Client: Which surface of the target does the binder cover?

Consultant: Mainly two helices and a neighbouring strand of ParE, a plasmid stabilization system protein from Brevundimonas viscosa. Small hydrophobic residues lie among arginines there. All structures and binding outcomes here are computed, not measured.

Client: The target is: MTNPLPVRVLPAARVDQARLAAYLAGRSPEAAARAIDVLREAFRRLSRHPALGRPVGNARHELSVRFGGGGYVIQYRVDPDAVIVVRVFHSRERRPRF

My starting minibinder, 72 residues long and the current lead, is: MDELTPEEAIEELEESFTELAERLKKKKGGKKKLGALLDALKKSFTEFDPAGAKLFNKAINRFRKKLAKKQA

How would you characterise the impact of L4M+L41H+K43H+D49P on the bound state?

Consultant: It is predicted to be greatly destabilised, with no reliable placement of the binder. The swaps remove Leu41, which lies against target Gln17, Ala18 and Ile36, and Asp49, which pairs with target Arg14. Either loss could matter.

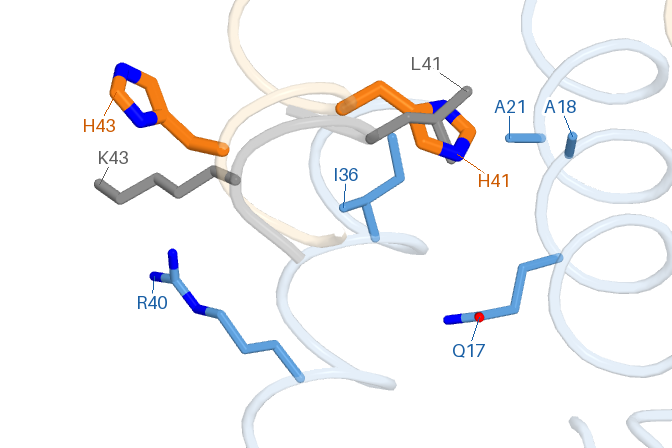
L41H and K43H near target Gln17, Ile36 and Arg40, with old side chains gray, new ones orange and target residues blue. Dashes in these pictures mark polar contacts in a single prediction; the text goes by what most predictions agree on, which may be fewer bonds.

Client: Is my colleague right that D2L+A9Q+K27N+S44Y binds more poorly than the current lead?

Consultant: Yes, far more poorly, by prediction. Gln9 gains a hydrogen bond to target Arg14, but Tyr44 loses serine's bond to target Gln17, and Asn27 loses lysine's to the target's Gly26 backbone. Tyrosine may be too bulky here.

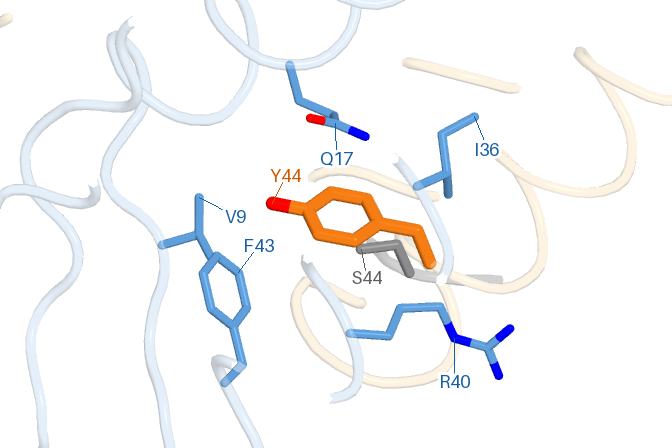
S44Y beside target Gln17, Arg40 and Phe43.

Client: Does A9Y+F17W+L20I+R23L make the binder stick better?

Consultant: No, predicted binding is much worse. Tyr9 reaches beyond target Pro11 to Ala12 and Val15, but Ile20 lets go of target Ala25, and Leu23 of Gly26. The larger ring may disturb the first helix's fit.

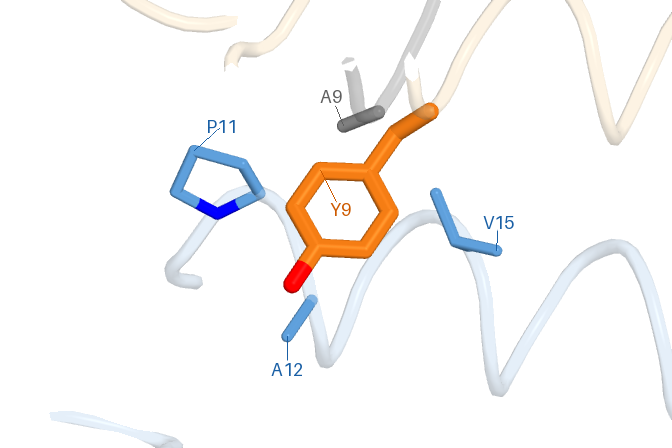
A9Y beside target Pro11, Ala12 and Val15.

Client: Classify D2E+P6V+L24E+F56V for affinity: enhancing, neutral or detrimental?

Consultant: Strongly detrimental, as modelled. Phe56 rests against target Pro11 and Arg14; with valine there, the binder shifts and that residue meets target Ala18 instead. Losing the broad ring plausibly contributes.

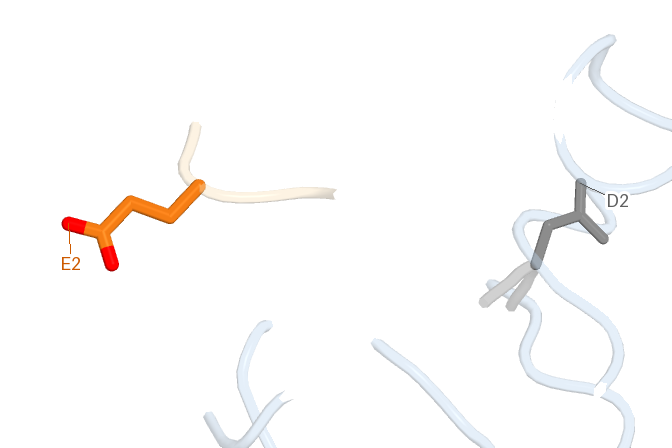
D2E, with the old binder overlaid on the new pose and no target residue near enough to draw.

Client: Any binding penalty from L41F+K43M+D49Y+A53Y?

Consultant: Yes, a large predicted one. Phe41 adds target Ala21, and Met43 removes a positive charge beside target Arg40. However, Tyr49 loses both the salt bridge and the backbone hydrogen bond to target Arg14, which may outweigh those changes.

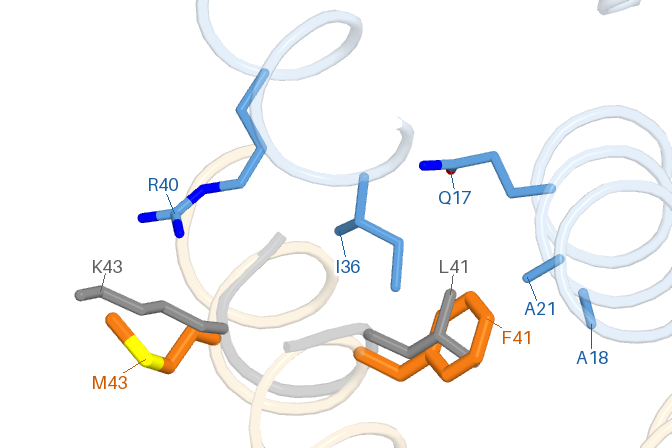
L41F and K43M near target Ala21, Ile36 and Arg40.

Client: Is M1L+L37A+F48Q+F56Y something I'd regret ordering?

Consultant: Not really; expected binding is about unchanged, so the current lead stays. The binder shifts: Gln48 leaves phenylalanine's site among target Val7, Arg40, Phe43 and Arg44 for Ile36 and Asp37, while Tyr56 hydrogen-bonds to target Gln17. The new arrangement may compensate.

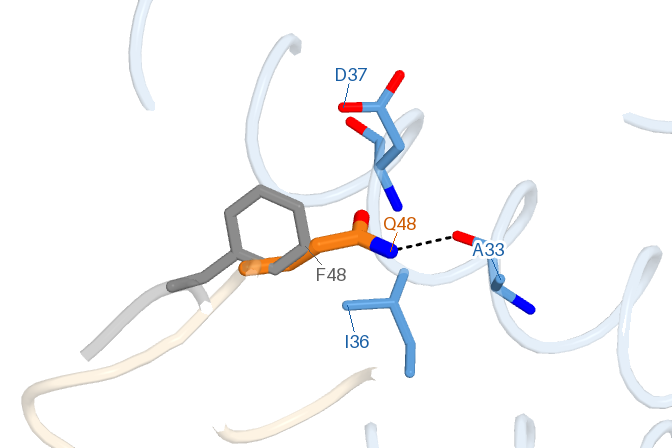
F48Q near target Ile36 and Asp37, with the old binder overlaid on the new pose.

Client: What does D2E+P6A+R23P+A40E do to the bound state?

Consultant: It is heavily destabilised in the prediction, and no dependable pose emerges. Proline at 23 could disrupt the binder's first helix, while Glu40 puts charge where alanine meets hydrophobic target Ile36.

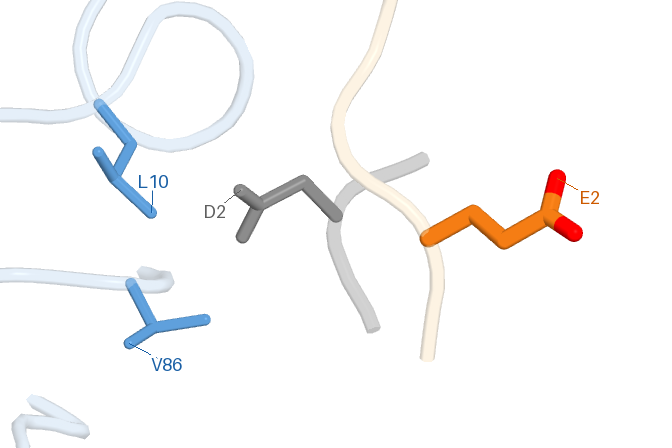
D2E near target Leu10 and Val86.

Client: My colleague thinks L4A weakens binding. Is that true?

Consultant: No, predicted binding is comparable, and the swap is not kept. Leu4, in the binder's opening loop, touches target Ala12; alanine only grazes Pro11. That leucine contact seems dispensable.

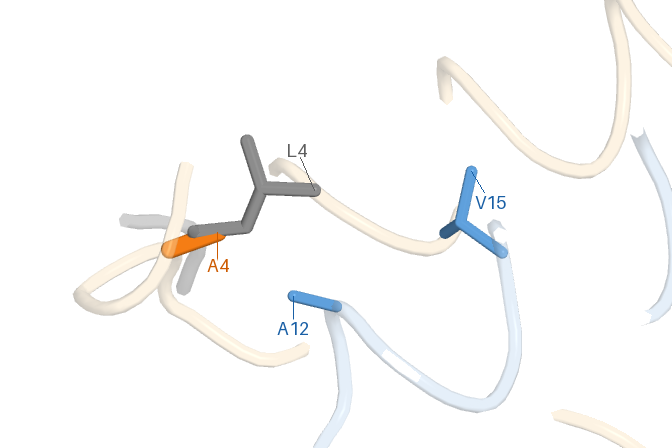
L4A near target Ala12 and Val15.

Client: Would D2S+E12R+L37F+F45E tighten the hold?

Consultant: No, computed binding gets worse. Glu45 forms a salt bridge with target Arg14 but loses phenylalanine's contact with Gln17. Phe37 trades target Ala32, Ala33 and Ile36 for Ala22 and Ala25, and binder Lys33 loses its bridge to target Glu30. The new charge pair apparently cannot compensate.

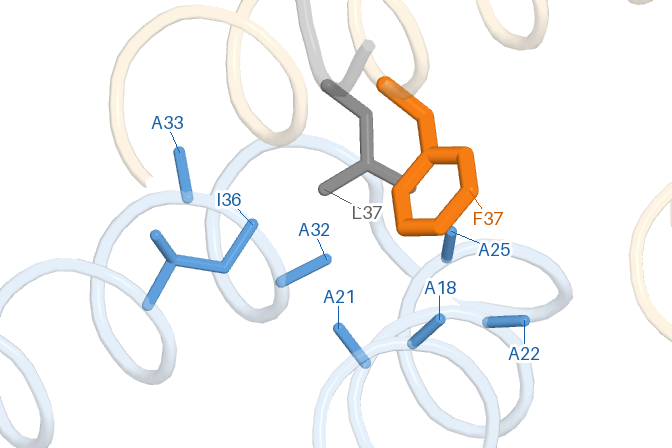
L37F among target Ala21, Ala22, Ala25, Ala32 and Ile36.

Client: Is M1A+A9I+K33E+F45Y enhancing, neutral or detrimental?

Consultant: Very detrimental to predicted affinity. Glu33 replaces a lysine paired with target Glu30, turning attraction into possible repulsion. Tyr45 stays against target Arg14 and hydrogen-bonds to its backbone, but loses Gln17.

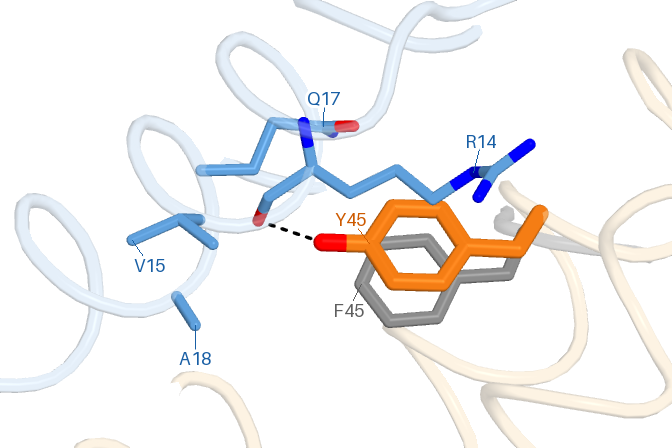
F45Y beside target Arg14 and Gln17.

Client: Does A40K+F45L+E47H+F56L carry a penalty?

Consultant: Yes, a heavy one in the model. None of the new residues holds a lasting target contact. Both phenylalanines against target Arg14 are gone, as are Glu47's salt bridges to target Arg40 and Arg44, so several supports probably fail together.

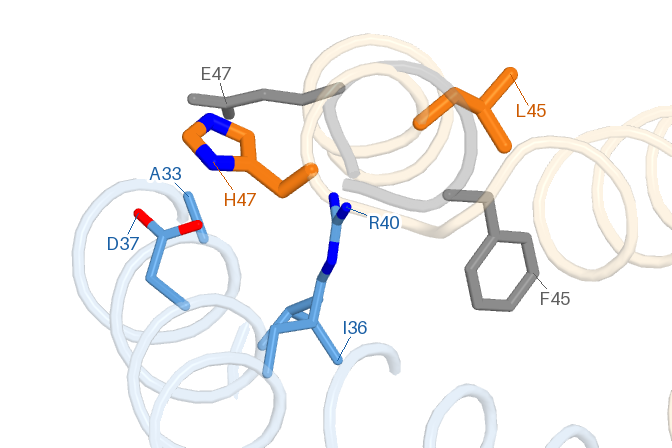
E47H and F45L near target Ile36, Asp37 and Arg40, with the old binder overlaid on the new pose.

Client: Would I regret ordering K43R?

Consultant: Not really; predicted binding hardly moves, and the current lead stands. On the binder's second helix, arginine, like lysine, puts a positive charge beside target Arg40, presumably preserving the repulsion.

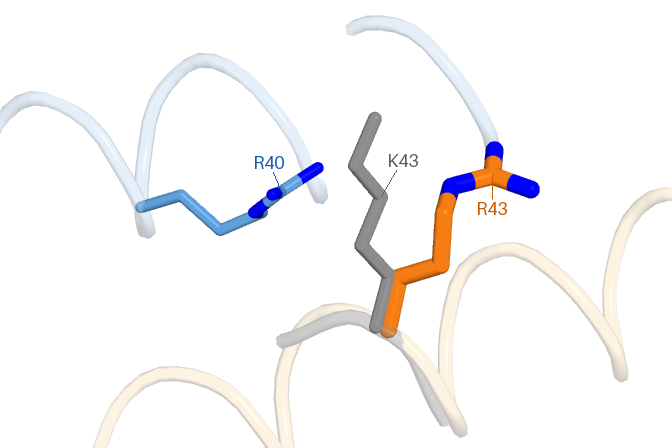
K43R beside target Arg40.

Client: How does D2E+E3L+P6Y+D49L affect the bound state?

Consultant: It is modelled as sharply destabilised. Tyr6 picks up target Pro11, but Leu49 only brushes target Val7, Arg8 and Arg14. Aspartate's salt bridge and backbone hydrogen bond to Arg14 disappear, again a likely cost.

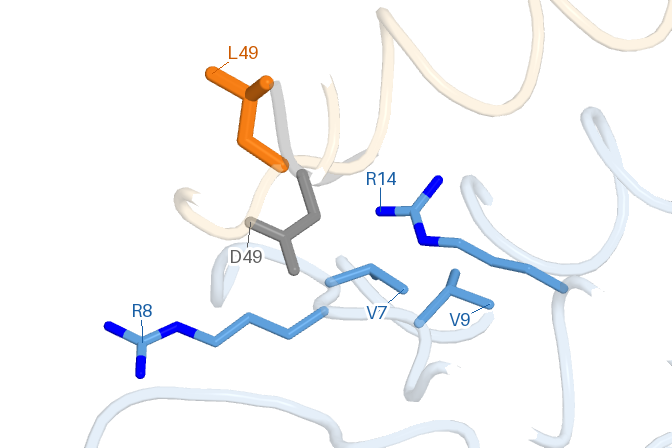
D49L near target Val7, Arg8 and Arg14.

Client: Does K43E bind more poorly, as my colleague suspects?

Consultant: No, it is predicted to bind more strongly and becomes the current lead. Glutamate replaces the like-charge encounter with target Arg40 with a salt bridge. That probably explains the gain, which comes despite binder Lys33 losing its bridge to target Glu30.

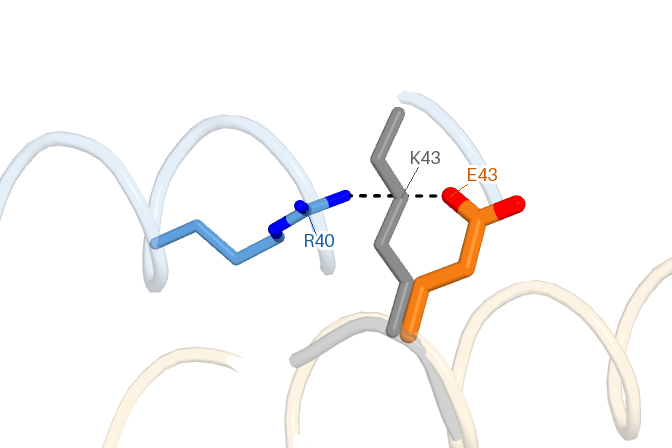
K43E beside target Arg40.

Client: Does adding L13V+S16Y+R23K+L37I make it stick better?

Consultant: Yes, predicted binding improves, and this step becomes the current lead. Ser16 only skims target Arg19, whereas tyrosine spreads across Val15, Ala18, Arg19 and Ala22. Val13 draws back from target Ala18, Lys23 adds Gly26, and Ile37 moves from Ala21 and Ala22 to Pro29 and Ala32. Broader coverage may help, but no swap earns the credit alone.

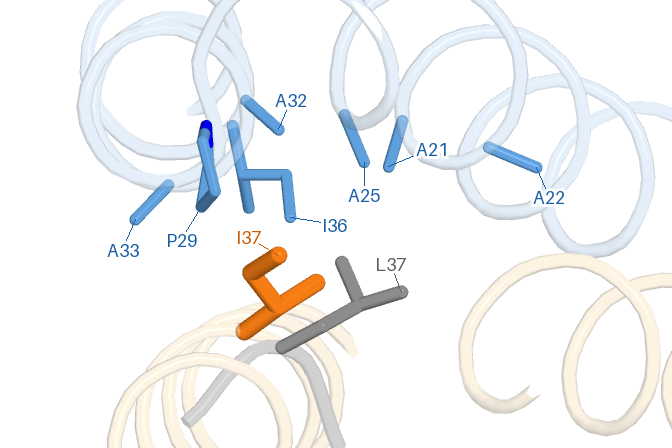
L37I among target Ala21, Ala22, Pro29 and Ala32.

Client: How would you classify A40H for affinity?

Consultant: Neutral by prediction, so it is not kept. Histidine retains alanine's contact with target Ile36, adds Ala33 and hydrogen-bonds to Asp37. The contacts don't explain why this brings no gain.

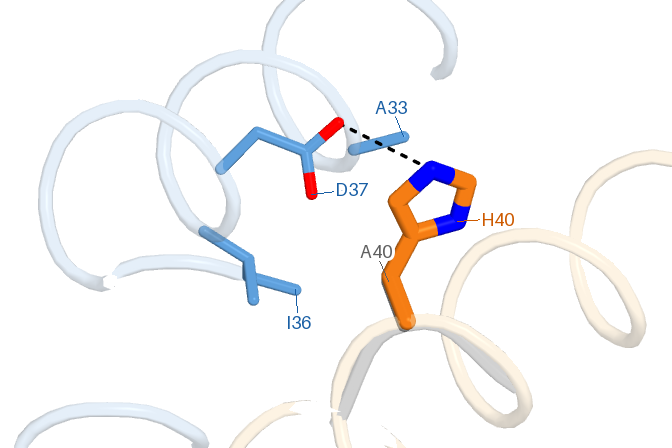
A40H beside target Ala33, Ile36 and Asp37.

Client: Any penalty from Y16S+K27F+A36K+E43K?

Consultant: None predicted, and no bonus either, so the current lead stays. Ser16 retains only target Ala18, and Lys43 again faces target Arg40. Phe27 lies against target Gly26 and Pro29, while binder Lys26 takes over the hydrogen bond to Gly26's backbone. That may offset the losses; Tyr16 and Glu43 appear replaceable in this setting.

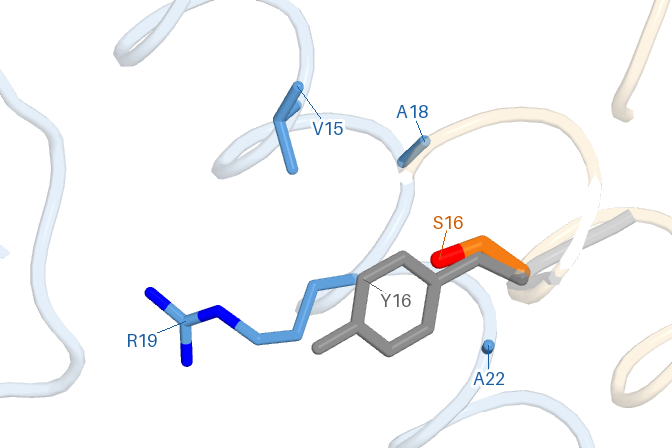
Y16S near target Val15, Ala18, Arg19 and Ala22.

Client: Is Y16S+A40H+E43K+S44D an order I'd regret?

Consultant: Probably; expected binding gets worse. Tyrosine's coverage and Glu43's salt bridge go again, this time without the swaps at 27 and 36. Asp44 keeps the hydrogen bond to target Gln17, but sits against Ile36, where charge may be costly. His40 makes no bond to target Asp37 here.

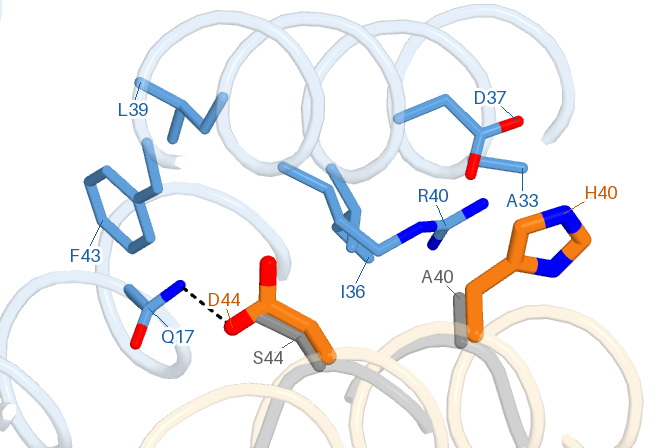
S44D and A40H near target Gln17, Ala33, Ile36 and Arg40.

Client: Which design comes out best overall?

Consultant: The one carrying L13V+S16Y+R23K+L37I+K43E, with a confidently modelled interface and better predicted binding than the start: MDELTPEEAIEEVEEYFTELAEKLKKKKGGKKKLGAILDALKESFTEFDPAGAKLFNKAINRFRKKLAKKQA

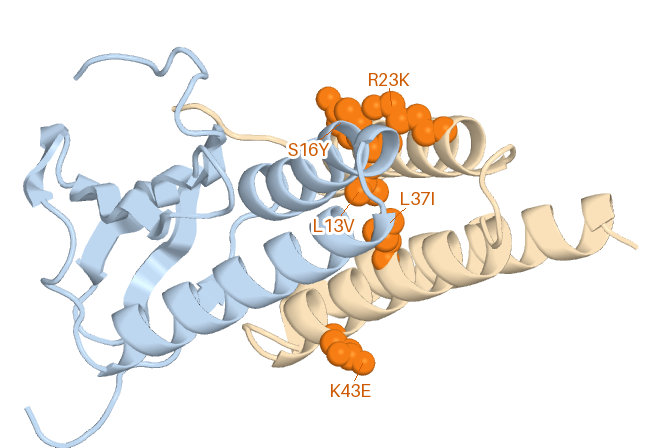
The final complex, with the target pale blue, the binder pale orange and side chains that differ from the start as orange spheres.

Client: So what does this target want from a binder?

Consultant: The predictions favor acids facing its arginines: binder Asp49 at Arg14, Glu47 at Arg40 and Arg44, and Glu43 at Arg40, the only gain traced to a single swap. They also favor aromatic Phe45 and Phe56 against target Arg14, Leu41 over Ala18 and Ile36, and small, polar Ser44 at Gln17.

Binder Tyr16 and Ile37 suit the target's alanine-rich helices, and Lys33 complements its Glu30. Phe48 fills the site by target Val7 and Phe43, though a shifted pose manages without it. Positions 4 and 40 tolerate some change.

The predictions argue against dropping the acid at 49, enlarging Ala9 or Ser44, and putting proline within the first helix. Those warnings come from combined swaps, so individual blame remains uncertain.